# Side-chain substitutions in a minibinder against a Dinoroseobacter flavin reductase domain protein

The target is a flavin reductase domain protein from Dinoroseobacter.

Target sequence: MADGAAPKMTDTPRLAPFTPGPDTAREFRNAMGRFPTGVTVVTVQGPKGPMGITANSFSSVSIDPPLLLWCPAKYSSRFETFATAPRFAIHILGQGQMDVARGFAQRADAFEGLALDPCPHAVPLLADCLARFECKTVQTHDAGDHMIVVGEVIEAGYRDGEALVFSEGMFGRFVGH

Starting minibinder: VFFIFLDFDFDPKKVSERVRKEFIDFAEDLIERIDYLEEEGEEDSEEYENALFFLENTLDILEK

Folding the sequences together gives this model.
């Protein structure tokens, strides 16, 4: 039974702020997880052959010059190769490519069954992806436990399809209005 | 976007305690999600398969 008092003044949930640290690791992960992303595979030519890595740290950076970025982890076994590569490609994955994303999450050489396009610069180019950006590395920046790799796009392509989404620590899909 | 859960090829001794805690908390949340999906009879869903993939790989890293 309503008692005639004004309802609580906050009809909208309020944020509960916190300072990032070991005691708030879950809160930090949850806050970051509220931002859905696509899923990419970044490829480079490594010393033992083609290498890839699944990542979702992709961002557009600039229109002119055409720049993008992604962020390899310093603790990754793949770090040295990806952080120092002069050229790389970023592939945005479609819904049907969850197995590709899983493979390169686990291993640098997960190219079994995947077709590659030729590249004059020897960058491994996955033939099938939603969009692809062939890049040259133009800057790197130390950023805590990751590095920021900035690339200038020298060639791009795309196709129609539904993007593979990563949100709340899980693969998903975009559902429009 | 929490970008550390898509690379499972690393030495966990090279990560900070702060990053290691994120993997531990992720595994705990995955266990809860898997339990929920099992209670709801969703063991044949893509969500369940993905949760198992992430859990198995996260636990393998933490046990290195």
């Amino acid at each position: 039974m309503a008692d005639g008092a004004a309802p609580k003044m906050t009809d909208t949930p309020r944020l509960a702020p916190f300072t990032p640290g070991p005691d708030t690791a879950r809160e930090f992960r949850n806050a970051m997880g509220r931002f859905p992303t696509g899923v990419t595979v970044v490829t480079v030519q490594g010393p033992k052959g083609p290498m890839g890595i699944t990542a979702n740290s992709f961002s557009s950076v600039s229109i002119d010059p055409p720049l993008l970025l992604w962020c390899p982890a310093k603790y990754s076994s793949r770090f040295e190769t990806f952080a120092t590569a002069p050229r790389f490609a970023i592939h945005i994955l479609g819904q049907g490519q969850m197995d590709v994303a899983r493979g390169f999450a686990q291993r640098a050489d997960a190219f079994e069954g995947l077709a590659l396009d030729p590249c004059p610069h020897a960058v491994p180019l996955l033939a099938d992806c939603l969009a692809r950006f062939e890049c040259k590395t133009v800057q790197t920046h130390d950023a805590g436990d990751h590095m920021i790799v900035v690339g200038e796009v020298i060639e791009a392509g795309y196709r129609d399809g539904e993007a593979l989404v990563f949100s709340e620590g899980m693969f998903g899909r975009f559902v429009g209005h | 976007v929490f970008f550390i859960f898509l690379d499972f090829d690393f030495d966990p001794k090279k990560v900070s305690e702060r990053v290691r805690k994120e993997f531990i908390d992720f595994a705990e949340d995955l266990i809860e999600r898997i339990d929920y999906l099992e209670e709801e009879g969703e063991e044949d869903s893509e969500e369940y398969e993905n949760a198992l993939f992430f859990l198995e790989n996260t636990l393998d890293i933490l046990e290195k």

All structures and binding changes described here are computational predictions, not experimental observations.

## 1. Round one: I4Y

Ile4, in the binder's N-terminal loop, only grazes target Tyr75 and His146. Once I4Y is introduced, the predicted interaction weakens, and the starting design remains the incumbent. The tyrosine lies against target Arg29, Gly33, Phe166, Glu168 and Gly169, but binder Val1 loses its backbone hydrogen bond to target Met32, and other contacts lapse. Accommodating the ring may cost the loop more than it gains.

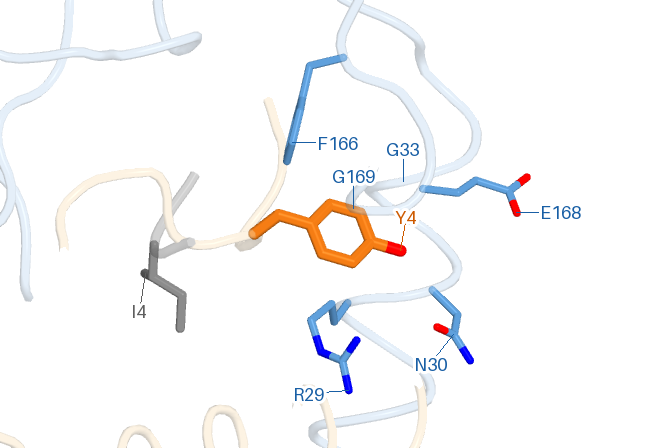
The I4Y site (old binder superposed on the new pose), with the old side chain gray, the new one orange, and target residues including Arg29, Phe166 and Glu168 blue. Here and below, any dashes link polar atoms that lie close in one sampled model; the description keeps to bonds found in a majority of the models.

## 2. Round two: N50Q

Asn50, in the binder's second helix, hydrogen-bonds to target Arg102 and rests against target Phe171. With N50Q in place, the target is predicted to be engaged about as well as by the incumbent, which stands. The longer amide touches target Met170 and Phe171 and bonds to the Phe171 backbone instead, apparently an even exchange.

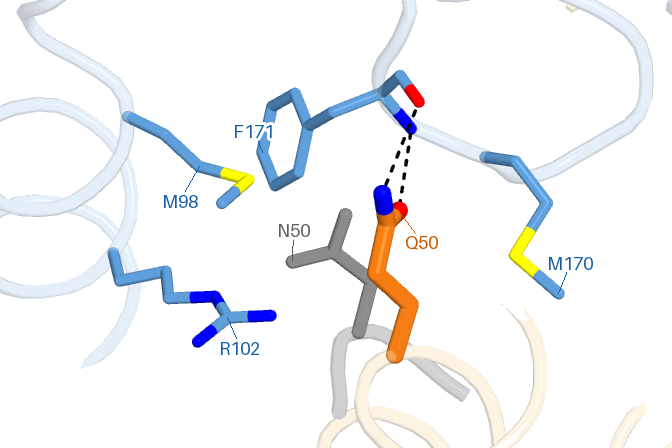
N50Q with target Met98, Arg102, Met170 and Phe171.

## 3. Round three: F53W

Phe53, also in the binder's second helix, lies against target Arg102 and Gln106. Under F53W, computed affinity holds roughly steady, and the mutation is not adopted. The indole keeps the same partners. Binder Asn50 gains contact with target Met98, while the binder's first two residues lose some contacts, and these shifts may cancel.

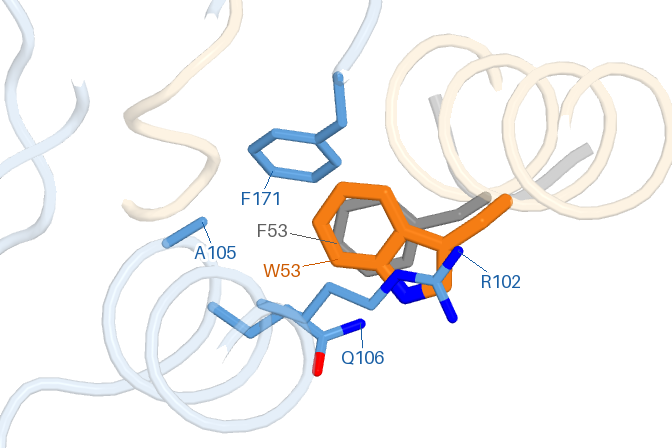
F53W with target Arg102, Ala105, Gln106 and Phe171.

## 4. Round four: F8V

The binder's loop residue Phe8 touches target Ala105 and shares a backbone hydrogen bond with it. Once F8V is introduced, the modelled interaction weakens sharply, and the incumbent stays. Valine keeps both contacts and adds target Gln106, so its own contacts do not explain the loss. The ring may support the loop in a way that a small, β-branched residue cannot.

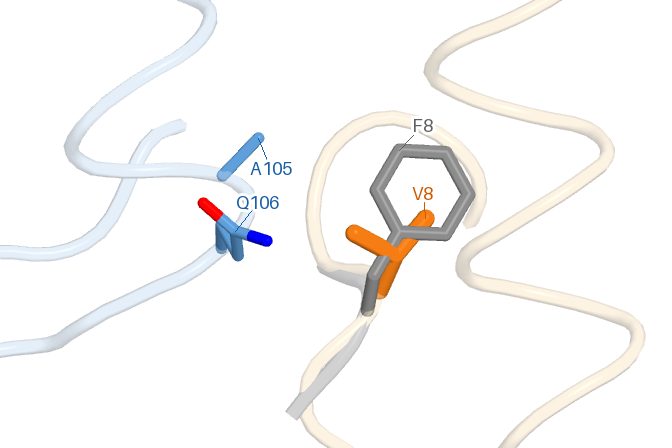
F8V with target Ala105 and Gln106.

## 5. Round five: N50W

This mutation replaces the binder amide that bonds to target Arg102 and touches Phe171. With N50W in place, the target is predicted to be engaged worse than by the incumbent, which is retained. Tryptophan contacts target Met98, Arg102 and Phe171 but forms no hydrogen bond there. Since asparagine and glutamine each make one, the site probably suits a modest polar group better than a bulky ring.

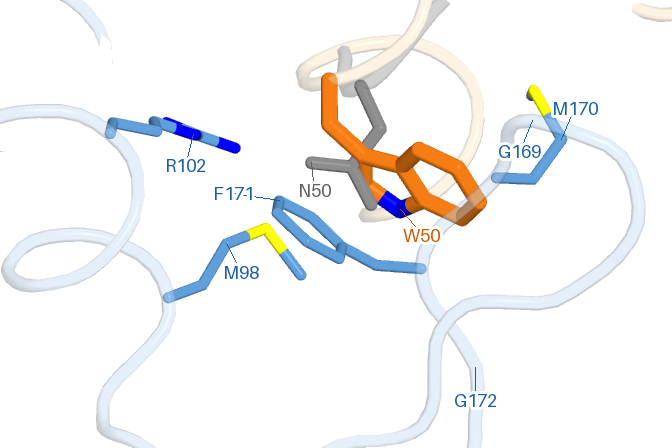
N50W with target residues including Met98, Arg102 and Phe171.

## 6. Round six: F10L

Phe10, in the binder's loop, sits against target Tyr75 and Ser76. Under F10L, predicted affinity goes up, and this variant becomes the incumbent. Leucine touches only Tyr75, and binder Asp11 gains a backbone hydrogen bond to that residue, although the binder's first three residues lose contacts. A smaller hydrophobic group may let the backbone settle closer. The new bond cannot be the whole explanation, because it also appears with N50Q and F8V.

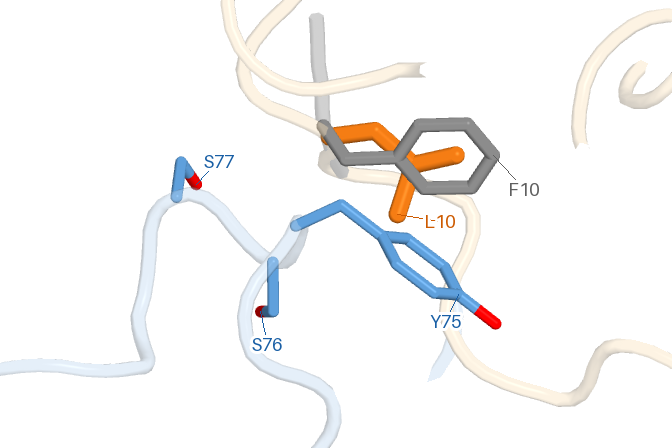
F10L with target Tyr75, Ser76 and Ser77.

## 7. Round seven: A51S

Ala51, in the binder's second helix, makes only marginal contact with target Met170. Once A51S is introduced, the predicted interaction persists essentially unaltered, and the incumbent is unchanged. Serine is just as peripheral, and its hydroxyl finds no partner on the target.

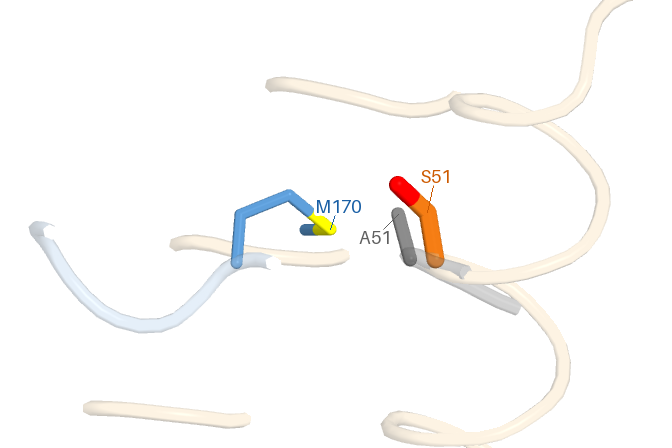
A51S with target Met170.

## 8. Round eight: F5L

In the incumbent, the binder's loop residue Phe5 has no persistent target contact. With F5L in place, the target is engaged about equally well in the model, so phenylalanine stays. Leucine reaches target Arg29 and Phe166, and binder Phe3 and Phe26 regain contacts with target His146 and Arg29, respectively. These additions seem too superficial to matter.

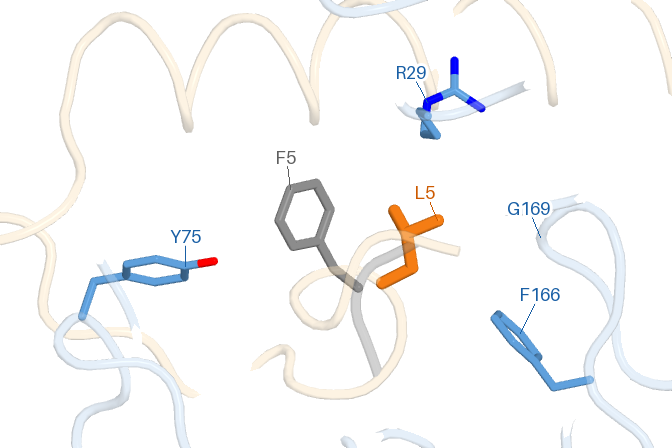
F5L with target Arg29, Tyr75, Phe166 and Gly169.

## 9. Round nine: V1M

Val1, the binder's first residue, has no lasting hold on the target in the incumbent. Under V1M, expected affinity holds about steady, and the mutation is set aside. Methionine is equally unattached, consistent with a mobile terminus.

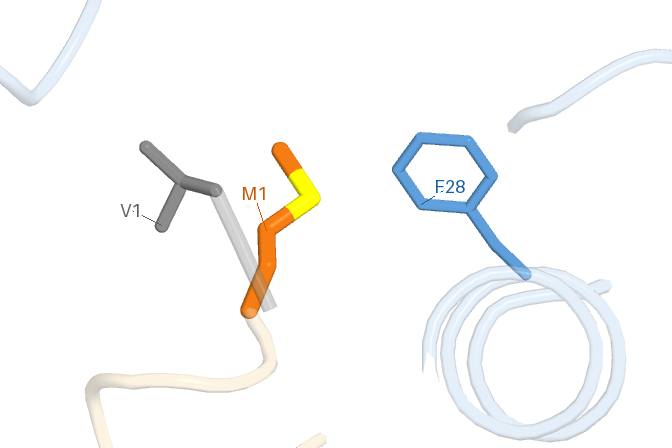
V1M near target Phe28, with the old binder superposed on the new pose.

## 10. Round ten: L10R

Binder Leu10 rests against target Tyr75. Once L10R is introduced, the predicted interaction weakens greatly, and leucine is kept. Arginine still touches Tyr75, but binder Asp11 loses its backbone bond to that residue, and binder Asp7 loses a contact with target Ile53. Leucine outperforms both phenylalanine and arginine, suggesting a preference for a compact nonpolar group. A positive charge may also be unwelcome near target Lys74 and Arg78.

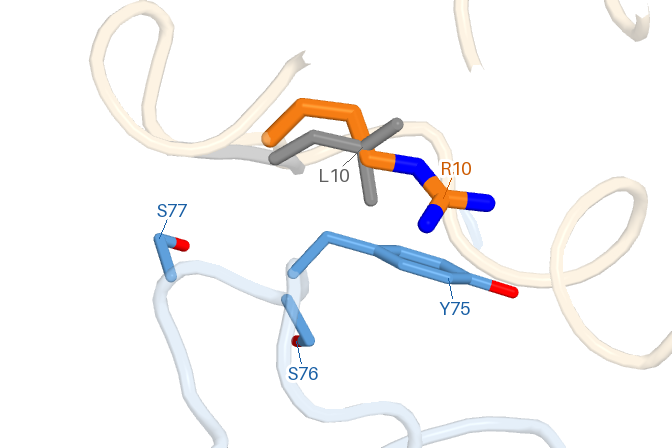
L10R with target Tyr75, Ser76 and Ser77.

## 11. Round eleven: V15P

Val15, in the loop preceding the binder's first helix, just brushes target Tyr75. With V15P in place, the target is predicted to be engaged worse than by the incumbent, which stands. Proline makes no stable contact, and the pose shifts. Binder Leu6 leaves target Thr54, Asn56 and Phe166, while binder Phe8 moves onto target Thr54, Ala55 and Asn56. Proline's constrained backbone probably redirects the loop.

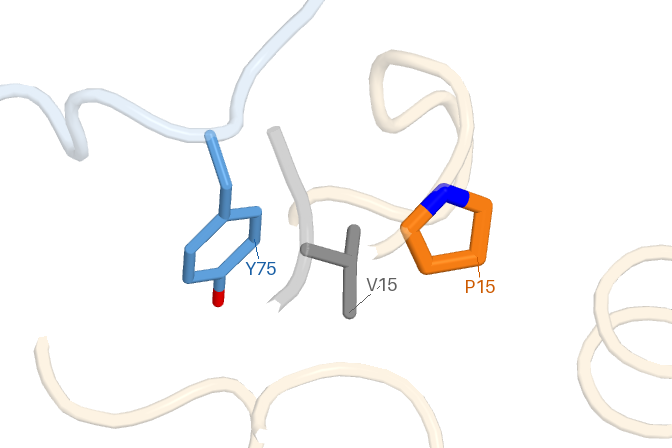
V15P with target Tyr75.

## 12. Round twelve: F53W

Binder Phe53, still against target Arg102 and Gln106, is now mutated in the Leu10 background. Under F53W, computed affinity goes up, and the double mutant becomes the incumbent. Tryptophan keeps both partners, while binder Phe3 gains target Ser57 and His146, and binder Asn50 gains target Met98. A broad indole suits the flat ends of arginine and glutamine side chains. However, the same mutation is neutral in round three, so its benefit may depend on the loop arrangement that accompanies Leu10.

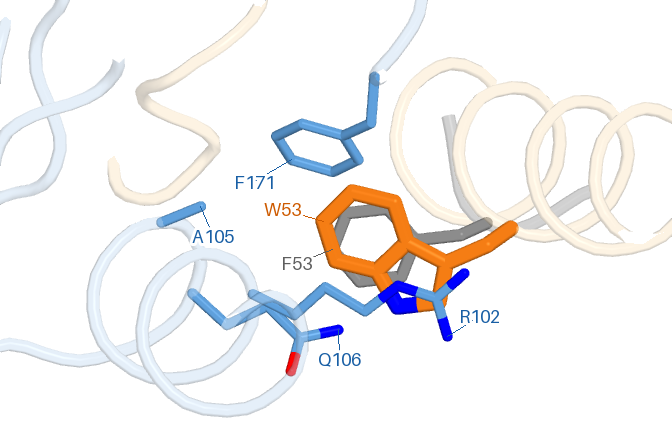
F53W in the Leu10 background, with target Arg102, Ala105, Gln106 and Phe171.

## 13. Round thirteen: V1M

Binder Val1 now lightly skims target Met32, Gly33 and Asn56. Once V1M is introduced, the modelled interaction is much as before, and valine remains. Methionine contacts target Arg29, Phe166, Glu168 and Gly169 and makes a backbone hydrogen bond with target Met32. Ordering a flexible terminus may cost about as much as these contacts return.

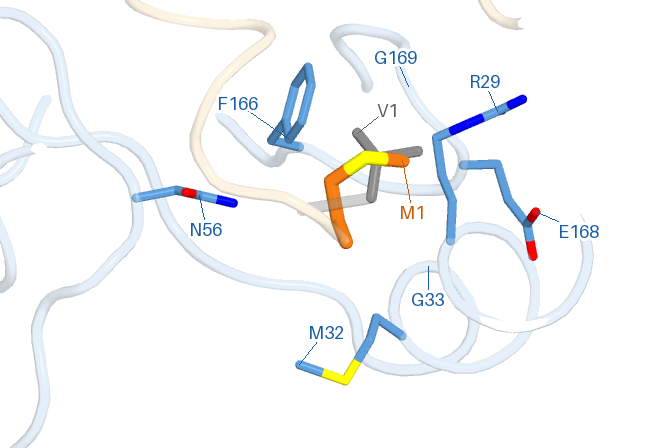
V1M with target residues including Arg29, Met32, Phe166 and Glu168.

## 14. Round fourteen: F2Y

Phe2, in the binder's loop, leans on target Met32. With F2Y in place, predicted engagement roughly matches that of the incumbent, which is retained. Tyrosine keeps Met32 and adds target Arg29, but makes no hydrogen bond to the target, so the two rings seem interchangeable.

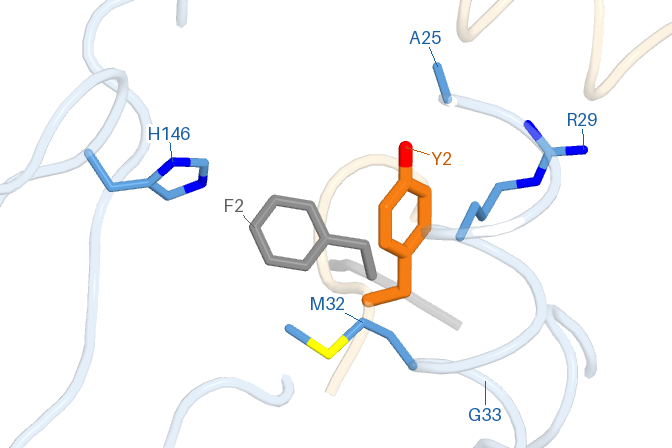
F2Y with target residues including Arg29, Met32 and His146.

## 15. Round fifteen: I4Y

In the present incumbent, binder Ile4 makes only slight contact with target Tyr75. Under I4Y, predicted affinity holds about steady, and isoleucine stays. Tyrosine meets target Arg29, and binder Lys14 gains a salt bridge to target Glu80, but binder Phe2 and Phe3 lose contacts. As in round one, the ring appears to gain its place at its neighbors' expense, here without a net penalty.

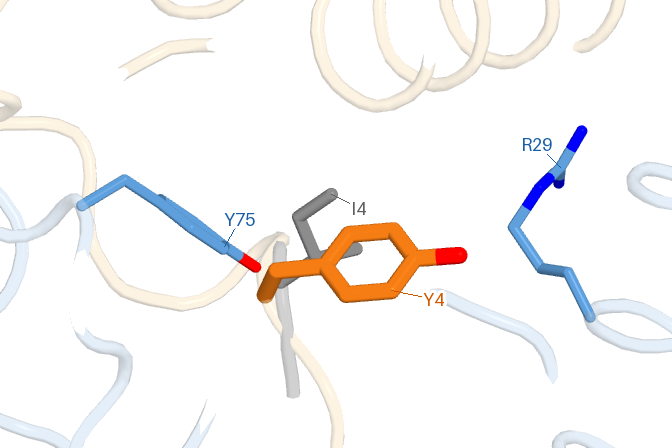
I4Y with target Arg29 and Tyr75.

## 16. Round sixteen: N50Q

Binder Asn50 now touches target Met98 and Phe171 while bonding to target Arg102. Once N50Q is introduced, the computed interaction persists largely unaltered, and the incumbent stands. Glutamine keeps Met98 and Phe171, adds target Met170, and again trades the Arg102 bond for one to the Phe171 backbone. Either amide seems adequate.

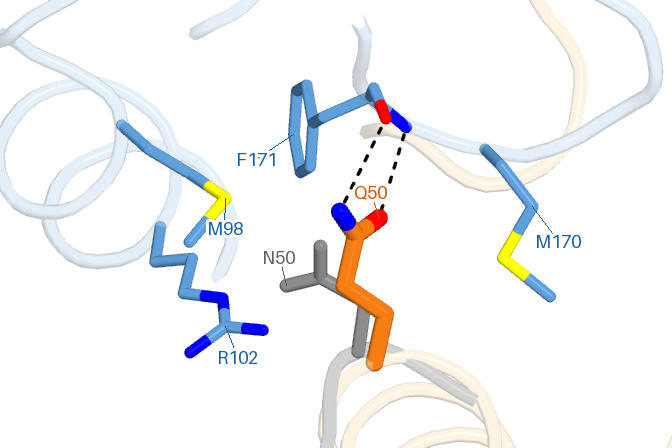
N50Q in the double mutant, with target Met98, Arg102, Met170 and Phe171.

## 17. Round seventeen: D11N

The binder's loop residue Asp11 shares a backbone hydrogen bond with target Tyr75. With D11N in place, the target is predicted to be engaged about as well as by the incumbent, and the mutation is not kept. The bond survives, as expected of a main-chain interaction, and binder Lys14 gains a salt bridge to target Glu80. The charge at position 11 appears to matter little.

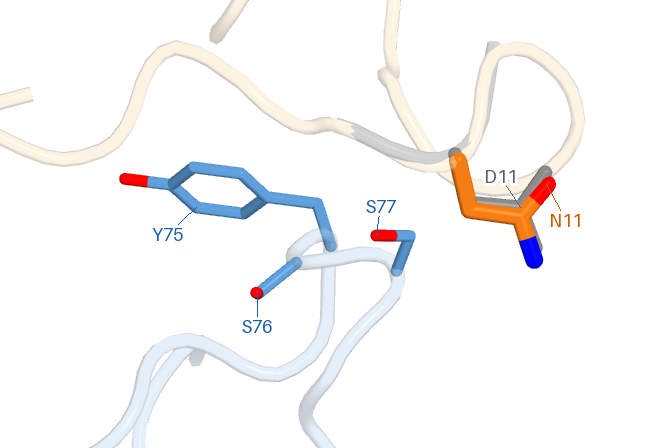
D11N with target Tyr75, Ser76 and Ser77.

## The resulting design and what the target favors

The best design carries F10L and F53W. It is predicted to bind better than the starting minibinder, with a confidently modelled interface.

Final sequence: VFFIFLDFDLDPKKVSERVRKEFIDFAEDLIERIDYLEEEGEEDSEEYENALWFLENTLDILEK

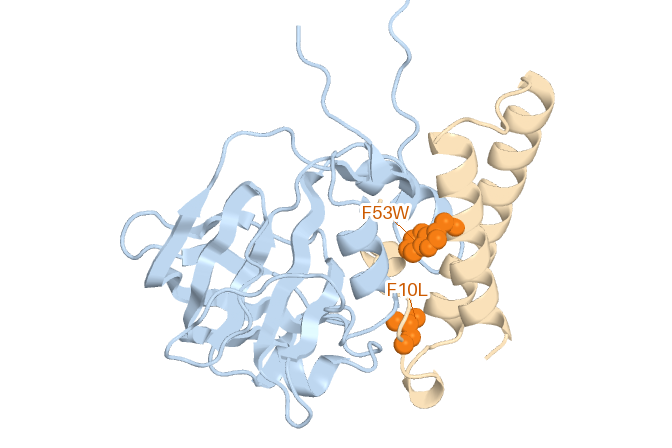
The final complex, with the target pale blue, the binder pale orange, and the side chains that differ from the start shown as orange spheres.

The predictions favor a binder whose loop follows target Tyr75 to Arg78. Binder Asp7 and Asp9 hydrogen-bond to target Ser76 and Ser77, respectively, and form salt bridges with target Arg78, while binder Leu6 lies against target Thr54, Asn56, Phe166 and Phe171. These positions are untested, so their importance is inferred from structure alone. Among the tested loop positions, the predictions favor phenylalanine over valine at 8 and a compact hydrophobic residue at 10.

In the binder's second helix, they favor an amide at 50 and, alongside Leu10, tryptophan at 53 against target Arg102 and Gln106. Also untested are binder Phe54, which covers target Phe166, Met170 and Phe171, and the acidic binder residues Glu22, Asp25, Glu28, Asp29 and Glu49, which complement target Arg26, Arg29 and Arg102.

The changes to avoid are valine at 8 and arginine at 10 above all, followed by proline at 15 and tryptophan at 50. Tyrosine at 4 is neutral at best. The substitutions tried at binder positions 1, 2, 5, 11 and 51 leave predicted affinity about the same, even where they add contacts.